Designing a minibinder for an alphaproteobacterial nucleoid occlusion protein

Target sequence: MSKSSSRAASAHTLTERPVASLKPAARNARTHSRKQIRQIAASIERFGFVNPVLVSDAGEIVAGHGRVEAARHLGLERVPTLTLSHLSAADLRAYVLADNKLALNAG

Starting binder: SREITVEDLKREFERALREFGPIARDLFLFFLSLAEDLKKGEISSEEIRRGLRQTDEYYRKNLERIRAAQ

Backbone model:
Amino acid sequence: MSKSSSRAASAHTLTERPVASLKPAARNARTHSRKQIRQIAASIERFGFVNPVLVSDAGEIVAGHGRVEAARHLGLERVPTLTLSHLSAADLRAYVLADNKLALNAG
Amino acid sequence: SREITVEDLKREFERALREFGPIARDLFLFFLSLAEDLKKGEISSEEIRRGLRQTDEYYRKNLERIRAAQ
């Protein structure tokens, strides 16, 4: 089997992806103000793009929309990503609801 | 090597949250994805360990920059 685990960015791996290949989630992409995007872009310029974007197998952004928008504004070609295996809409909704409470529920 | 359980993944997430701070909230989806594949029998413990090690090494190498950026 010459097509071992390396033939594509498989689930659960950290890889660089072209920014142009990343798509907003069709369901509900969180919007950011232009001020927020400028702040994110300034952070990227100062510190680099270090916090990976979470993406589906198809390249849909699951988390990190503002970072991707800032990366596009800066003209970055590639960004680090973590590819998730398939997650149901229910799982993604649970993440959104838990996001503000994650630190309190980590115990 | 021992088999990884869903409880092991929960502990790994909790450790990541304590060590890496707010960035680890994004990792919840990564750990959830691993747990779902584990429940479905679609990933081995060896594959999970590899993914956890790679991710941990990435965040550790970049920890100061990530914290400064948040």

All structures and changes in binding described here are computed predictions, and none has been checked by experiment.

1. Q: How does G51R, in the binder's helix 3, compare with the starting sequence? A: It ranks higher. Glycine only grazes target H12, whereas arginine lies against target T13 and hydrogen-bonds to it. A long polar side chain probably suits this spot because it reaches a partner that glycine cannot. The mutant becomes the working design, the best so far and the base for further mutations.

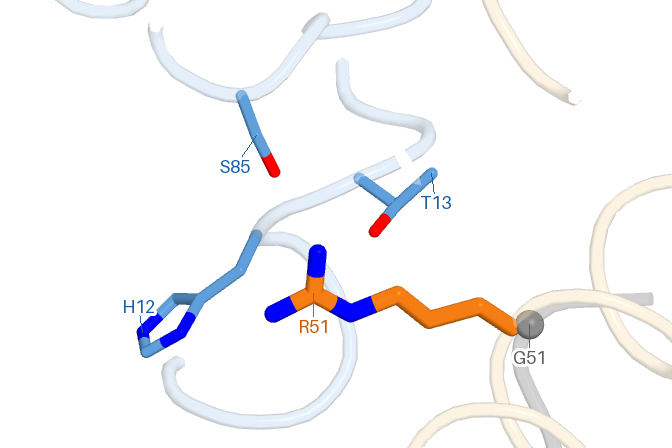
G51R beside target H12, T13 and S85, with the old side chain gray, the new one orange and target residues blue. In every panel, a dashed line is a polar contact in that particular model; the text counts only contacts that most of the models share.

2. Q: What follows from R25K and L27M in helix 2? A: The rank is about the same, and neither is kept. R25 only brushes target Y95, while lysine forms a salt bridge with target D99. Methionine loses leucine's faint contact with target L82. The new charge pair brings no net gain in this combination.

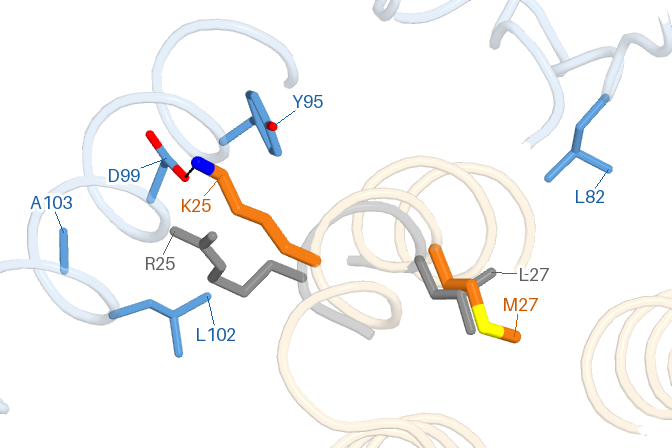
R25K and L27M with target L82, Y95 and D99.

3. Q: How do R65W and I66K fare in helix 3? A: The mutant ranks lower and is dropped. R65 rests against target F47 and V50, and I66 against target V50 and N51. Tryptophan finds no steady partner, and lysine merely skims F47. Binder Y58 also loses its packing against V50, so poorer coverage of this hydrophobic patch is a likely cause.

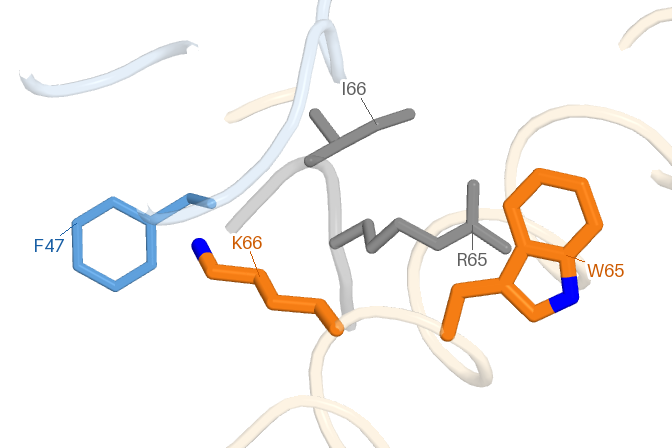
R65W and I66K near target F47, with the old binder overlaid on the new pose.

4. Q: What does reversing a helix 2 charge with E36K do? A: It leaves the rank essentially unchanged. Glutamate sits close to the like charge of target D91, and lysine replaces that pairing with a salt bridge. The chemistry looks favorable, but exposed salt bridges often gain little because both partners must shed water. The working design keeps E36.

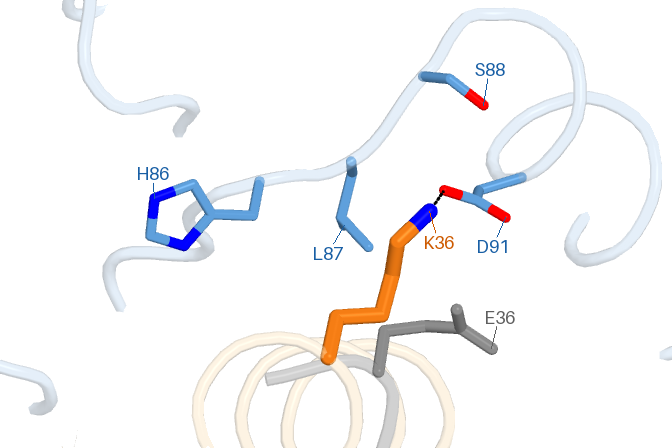
E36K with target H86, L87 and D91.

5. Q: Where do D37L in helix 2 and A68V in helix 3 leave the design? A: They rank lower and are discarded. Leucine trades aspartate's hydrogen bond to target S85 for contact with target H86. Valine loses alanine's contact with target F47, and neighboring A69 loses its backbone hydrogen bond to target S43. The branched side chain may crowd this end of the helix, though either mutation could be responsible.

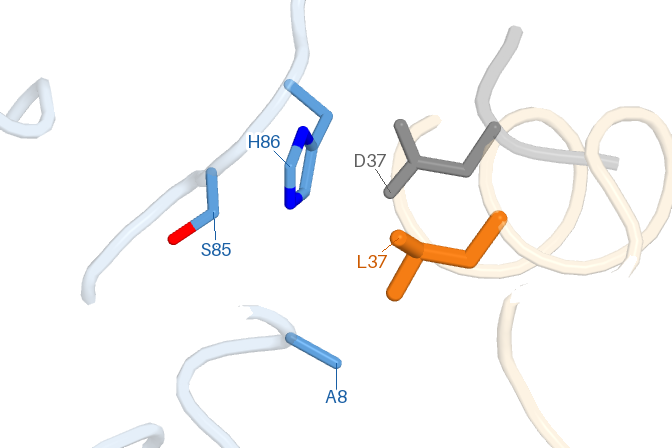
D37L near target S85 and H86.

6. Q: What happens with L32R and K40R, both in helix 2? A: Together they rank higher, and both enter the working design. Leucine scarcely reaches target D91, but arginine lies along it and forms a salt bridge. R40 turns lysine's glancing contact with target H86 into packing and a hydrogen bond. Binder S33 also gains hydrogen bonds to the backbone of target S85 and H86, and E36 moves from D91 to H86. This polar network plausibly explains the gain, though the two mutations' shares are unknown.

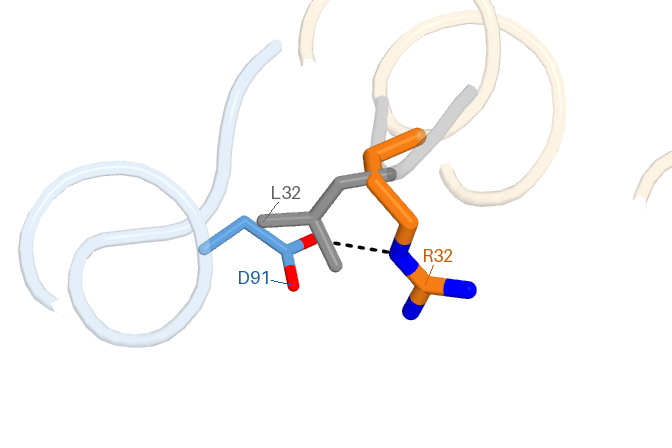
L32R beside target D91.

7. Q: How does helix 3 respond to R51L and I66L? A: The rank falls, so R51 and I66 stay. L51 contacts target H12 in place of T13 and has no polar group to offer a threonine. L66 shifts from target V50 and N51 to F47, while binder R65 loses V50 and A68 loses F47. Even a change of branching may disturb this patch, but its effect cannot be separated from that of R51L.

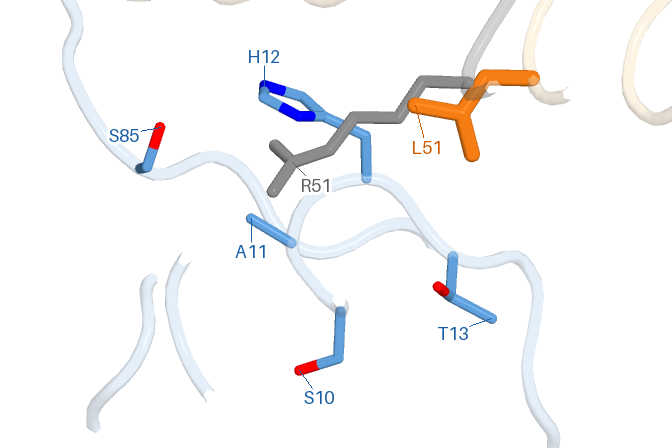
R51L near target H12 and T13.

8. Q: What is the effect of F28E in helix 2? A: This mutant ranks lower and is set aside. Phenylalanine lies against target Y95, whereas glutamate makes no lasting contact. Binder Y58 also loses its packing and backbone hydrogen bond at target V50. An aromatic ring probably suits the tyrosine surface better than a carboxylate, which prefers water.

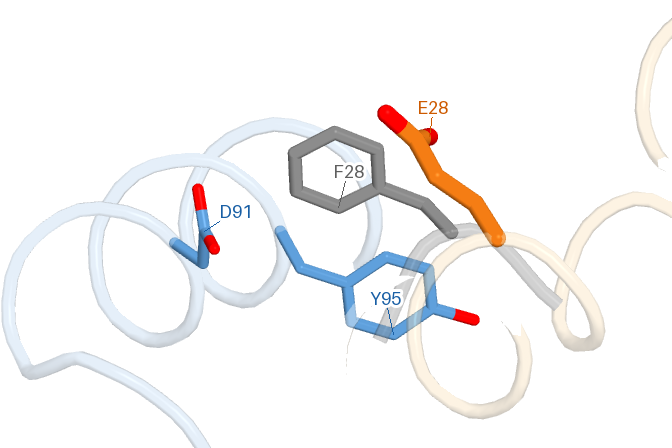
F28E with target D91 and Y95.

9. Q: What comes of R40S in helix 2 with R50T in helix 3? A: The pair ranks far lower and is not kept. R40 leans on target H86 and hydrogen-bonds to it, while R50 hydrogen-bonds to the backbone of target A9. The shorter side chains may be unable to span these gaps, but the mutant has no reliable predicted placement from which to read new contacts.

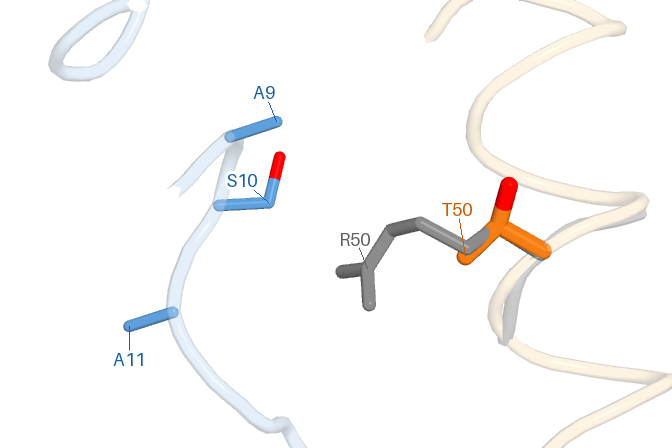
R50T near target A9, S10 and A11, overlaid on the working design's pose.

10. Q: How does E36K fare now that R32 and R40 are present? A: It ranks lower, and E36 remains. Lysine again forms a salt bridge with target D91, but gives up glutamate's contact with target H86, and binder S33 loses its hydrogen bond to the H86 backbone. With R32 already paired to D91, another positive charge may be redundant. A mutation's effect depends on its neighbors.

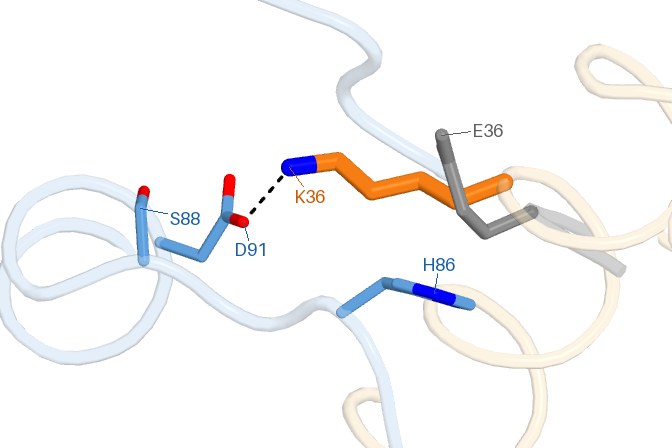
E36K near target H86, S88 and D91.

11. Q: What do L29A in helix 2 and R50E in helix 3 bring? A: They rank far lower, and both are rejected. L29 nestles among target L54, L87 and Y95, a hydrophobic site that alanine is probably too small to fill. Glutamate cannot donate the hydrogen bond that R50 gives the backbone of target A9. No dependable bound arrangement emerges, and either loss could be the cause.

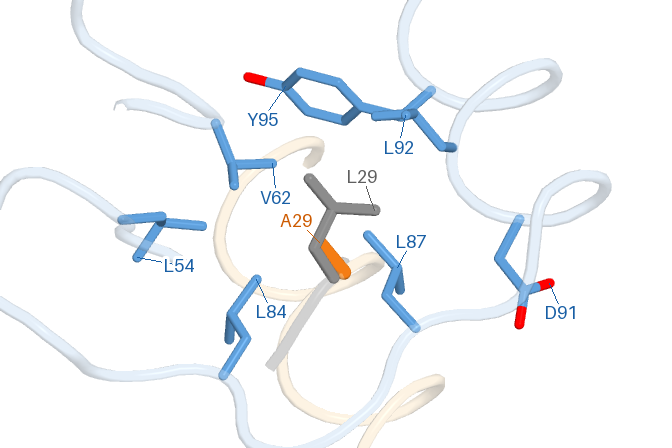
L29A among target L54, L87 and Y95, overlaid on the working design's pose.

12. Q: What does removing a hydroxyl with Y58F do in helix 3? A: The mutant ranks far lower, so tyrosine stays. Y58 sits against target L14, V50 and P52 and hydrogen-bonds to the V50 backbone. Phenylalanine holds no steady contact, and the binder shifts on the target. Since only the hydroxyl differs, its hydrogen bond likely fixes the ring in place and helps orient the whole binder.

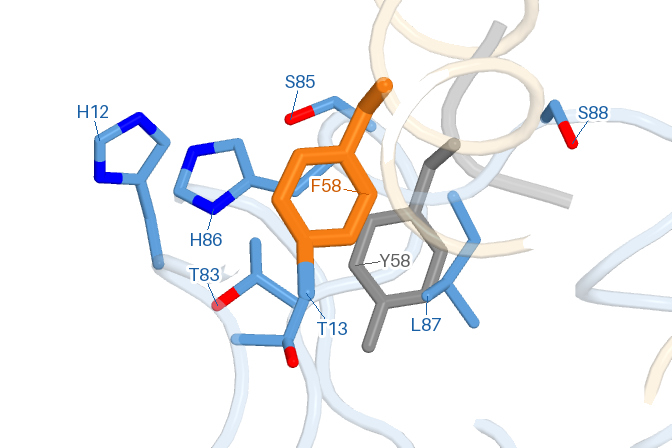
Y58F with target H12, T13 and H86, the old binder overlaid on the new pose.

13. Q: How do L27F and F28N work out in helix 2? A: They rank far lower and are left behind. F27 is as marginal against target L82 as leucine is, and N28 still meets target Y95. The binder nevertheless shifts, R32 loses its packing against target D91, and R65 leaves target V50. Asparagine may be a poor substitute for a ring, but the local contacts do not explain so large a drop.

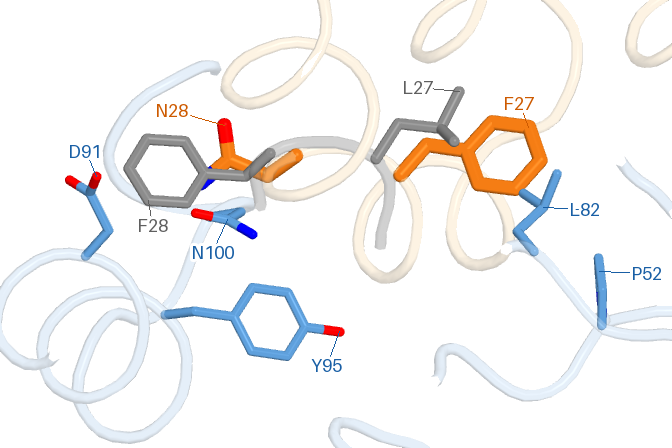
L27F and F28N with target L82, D91 and Y95.

14. Q: What results from T55V and D56L in helix 3? A: The mutant ranks higher and becomes the working design. Threonine only skims target T13 and L82, while valine settles against L82, and binder Q54 gains a hydrogen bond to the backbone of target L14. Replacing a hydroxyl with a methyl plausibly suits a leucine neighbor. Position 56 has no steady target contact before or after, although leucine might help by favoring the helix.

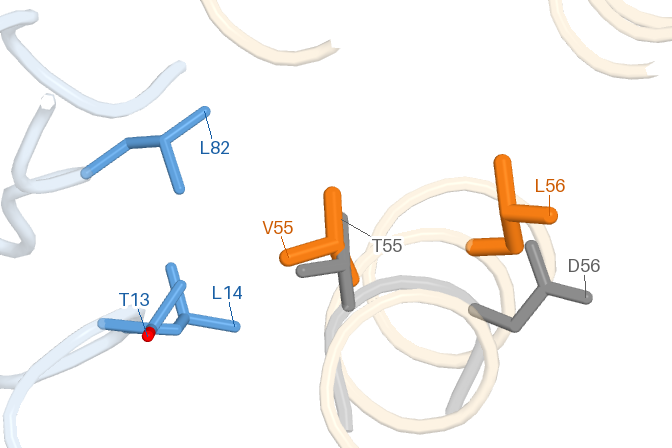
T55V and D56L near target T13, L14 and L82.

15. Q: How does F28E in helix 2 fare alongside E57D in helix 3? A: The rank goes down, and neither is adopted. F28 now covers target A94 and Y95, while glutamate keeps only Y95. The binder shifts, and R51 loses its hydrogen bond to target T13. Position 57 has no steady contact in either form. The result fits a preference for a ring at 28, though aspartate could also weaken the helix.

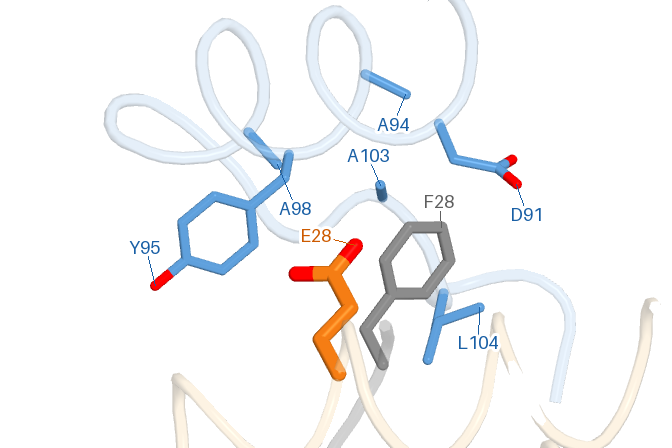
F28E near target D91, A94 and Y95.

16. Q: What happens when R32V and D37A shorten side chains in helix 2? A: The rank holds about level, and the working design stands. Valine exchanges the salt bridge to target D91 for contact with target L87 and Y95. Alanine still touches target H86 but lacks aspartate's hydrogen bond to it. New packing, with new hydrogen bonds from binder E36 and R40, may offset these losses.

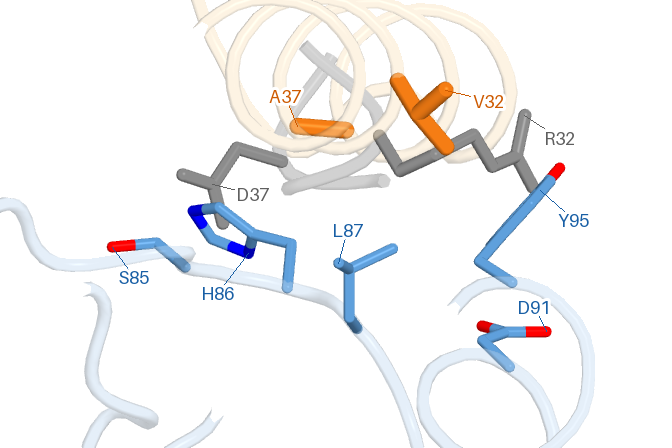
R32V and D37A with target H86, L87, D91 and Y95.

17. Q: How do the charges of L27R and F30E sit in helix 2? A: This pair ranks far lower and is abandoned. L27 lightly brushes target L82, and F30 presses against target T13 and L82. The mutant cannot be placed on the target with confidence. Charges beside this hydrophobic surface are probably costly, although the two mutations are not tested apart.

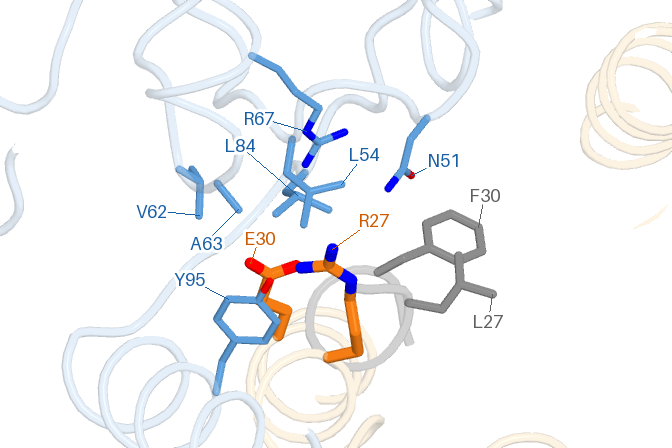
L27R and F30E with target L54, V62 and L84, overlaid on the working design's pose.

18. Q: What does R40F do in helix 2? A: It ranks lower, so arginine is retained. Both side chains rest against target H86, but the mutant loses the hydrogen bonds from binder S33 to the H86 backbone and from R51 to target T13. Arginine may support the surrounding polar network in a way that a plain ring cannot.

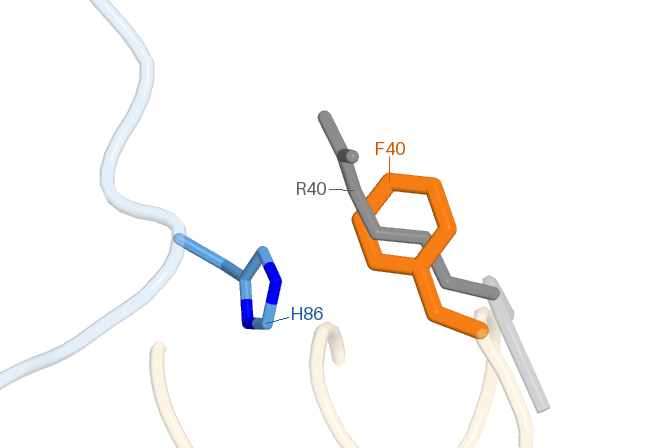
R40F beside target H86.

19. Q: What about E42L in the loop after helix 2, with E47I in helix 3? A: The rank stays much the same, and neither is carried forward. Leucine reduces glutamate's hydrogen bond with target H86 to a passing touch. Isoleucine loses E47's faint contacts with target A9 and S10. Binder F30 gains contact with target H12 and L84, which may compensate.

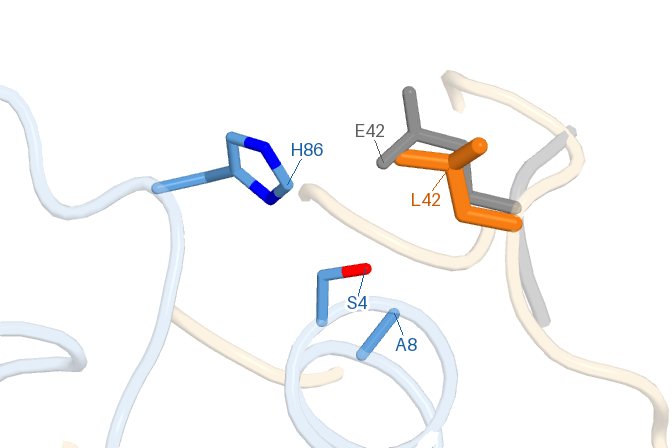
E42L near target S4, A8 and H86.

The best design overall is mutant 14, which carries L32R, K40R, G51R, T55V and D56L. It ranks far higher than the start, and its interface is predicted with confidence.

Final binder: SREITVEDLKREFERALREFGPIARDLFLFFRSLAEDLKRGEISSEEIRRRLRQVLEYYRKNLERIRAAQ

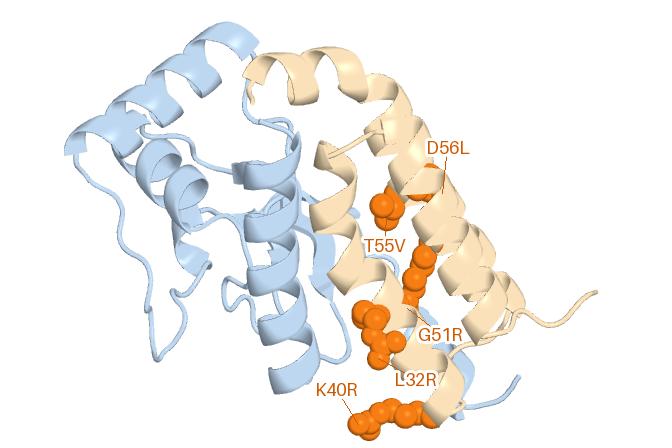
The final complex, with the target pale blue, the binder pale orange and side chains that differ from the start as orange spheres.

The predictions favor a binder that covers the target's hydrophobic surface with two helices. In helix 2, that means a ring at 28 against target A94 and Y95, a leucine at 29 among target L54, L84, L87 and Y95, and a large nonpolar residue at 30 against target L82. In helix 3, they favor tyrosine at 58 with its hydroxyl intact, valine at 55 against target L82, and R65, I66 and a small A68 over target F47, V50 and N51. The evidence is most direct for 28 and 58, as the others change only in pairs.

At the polar sites, the predictions favor arginine at 51 for target T13, and arginine at 40 with glutamate at 36 for target H86. Arginine at 32 suits target D91, although valine is tolerated there alongside D37A. They disfavor removing the Y58 hydroxyl, putting charge at 28 and, less certainly, charging 27 and 30, shrinking L29 or replacing R50. An extra salt bridge is not in itself enough to raise predicted affinity, and it can lower the rank when it displaces existing contacts.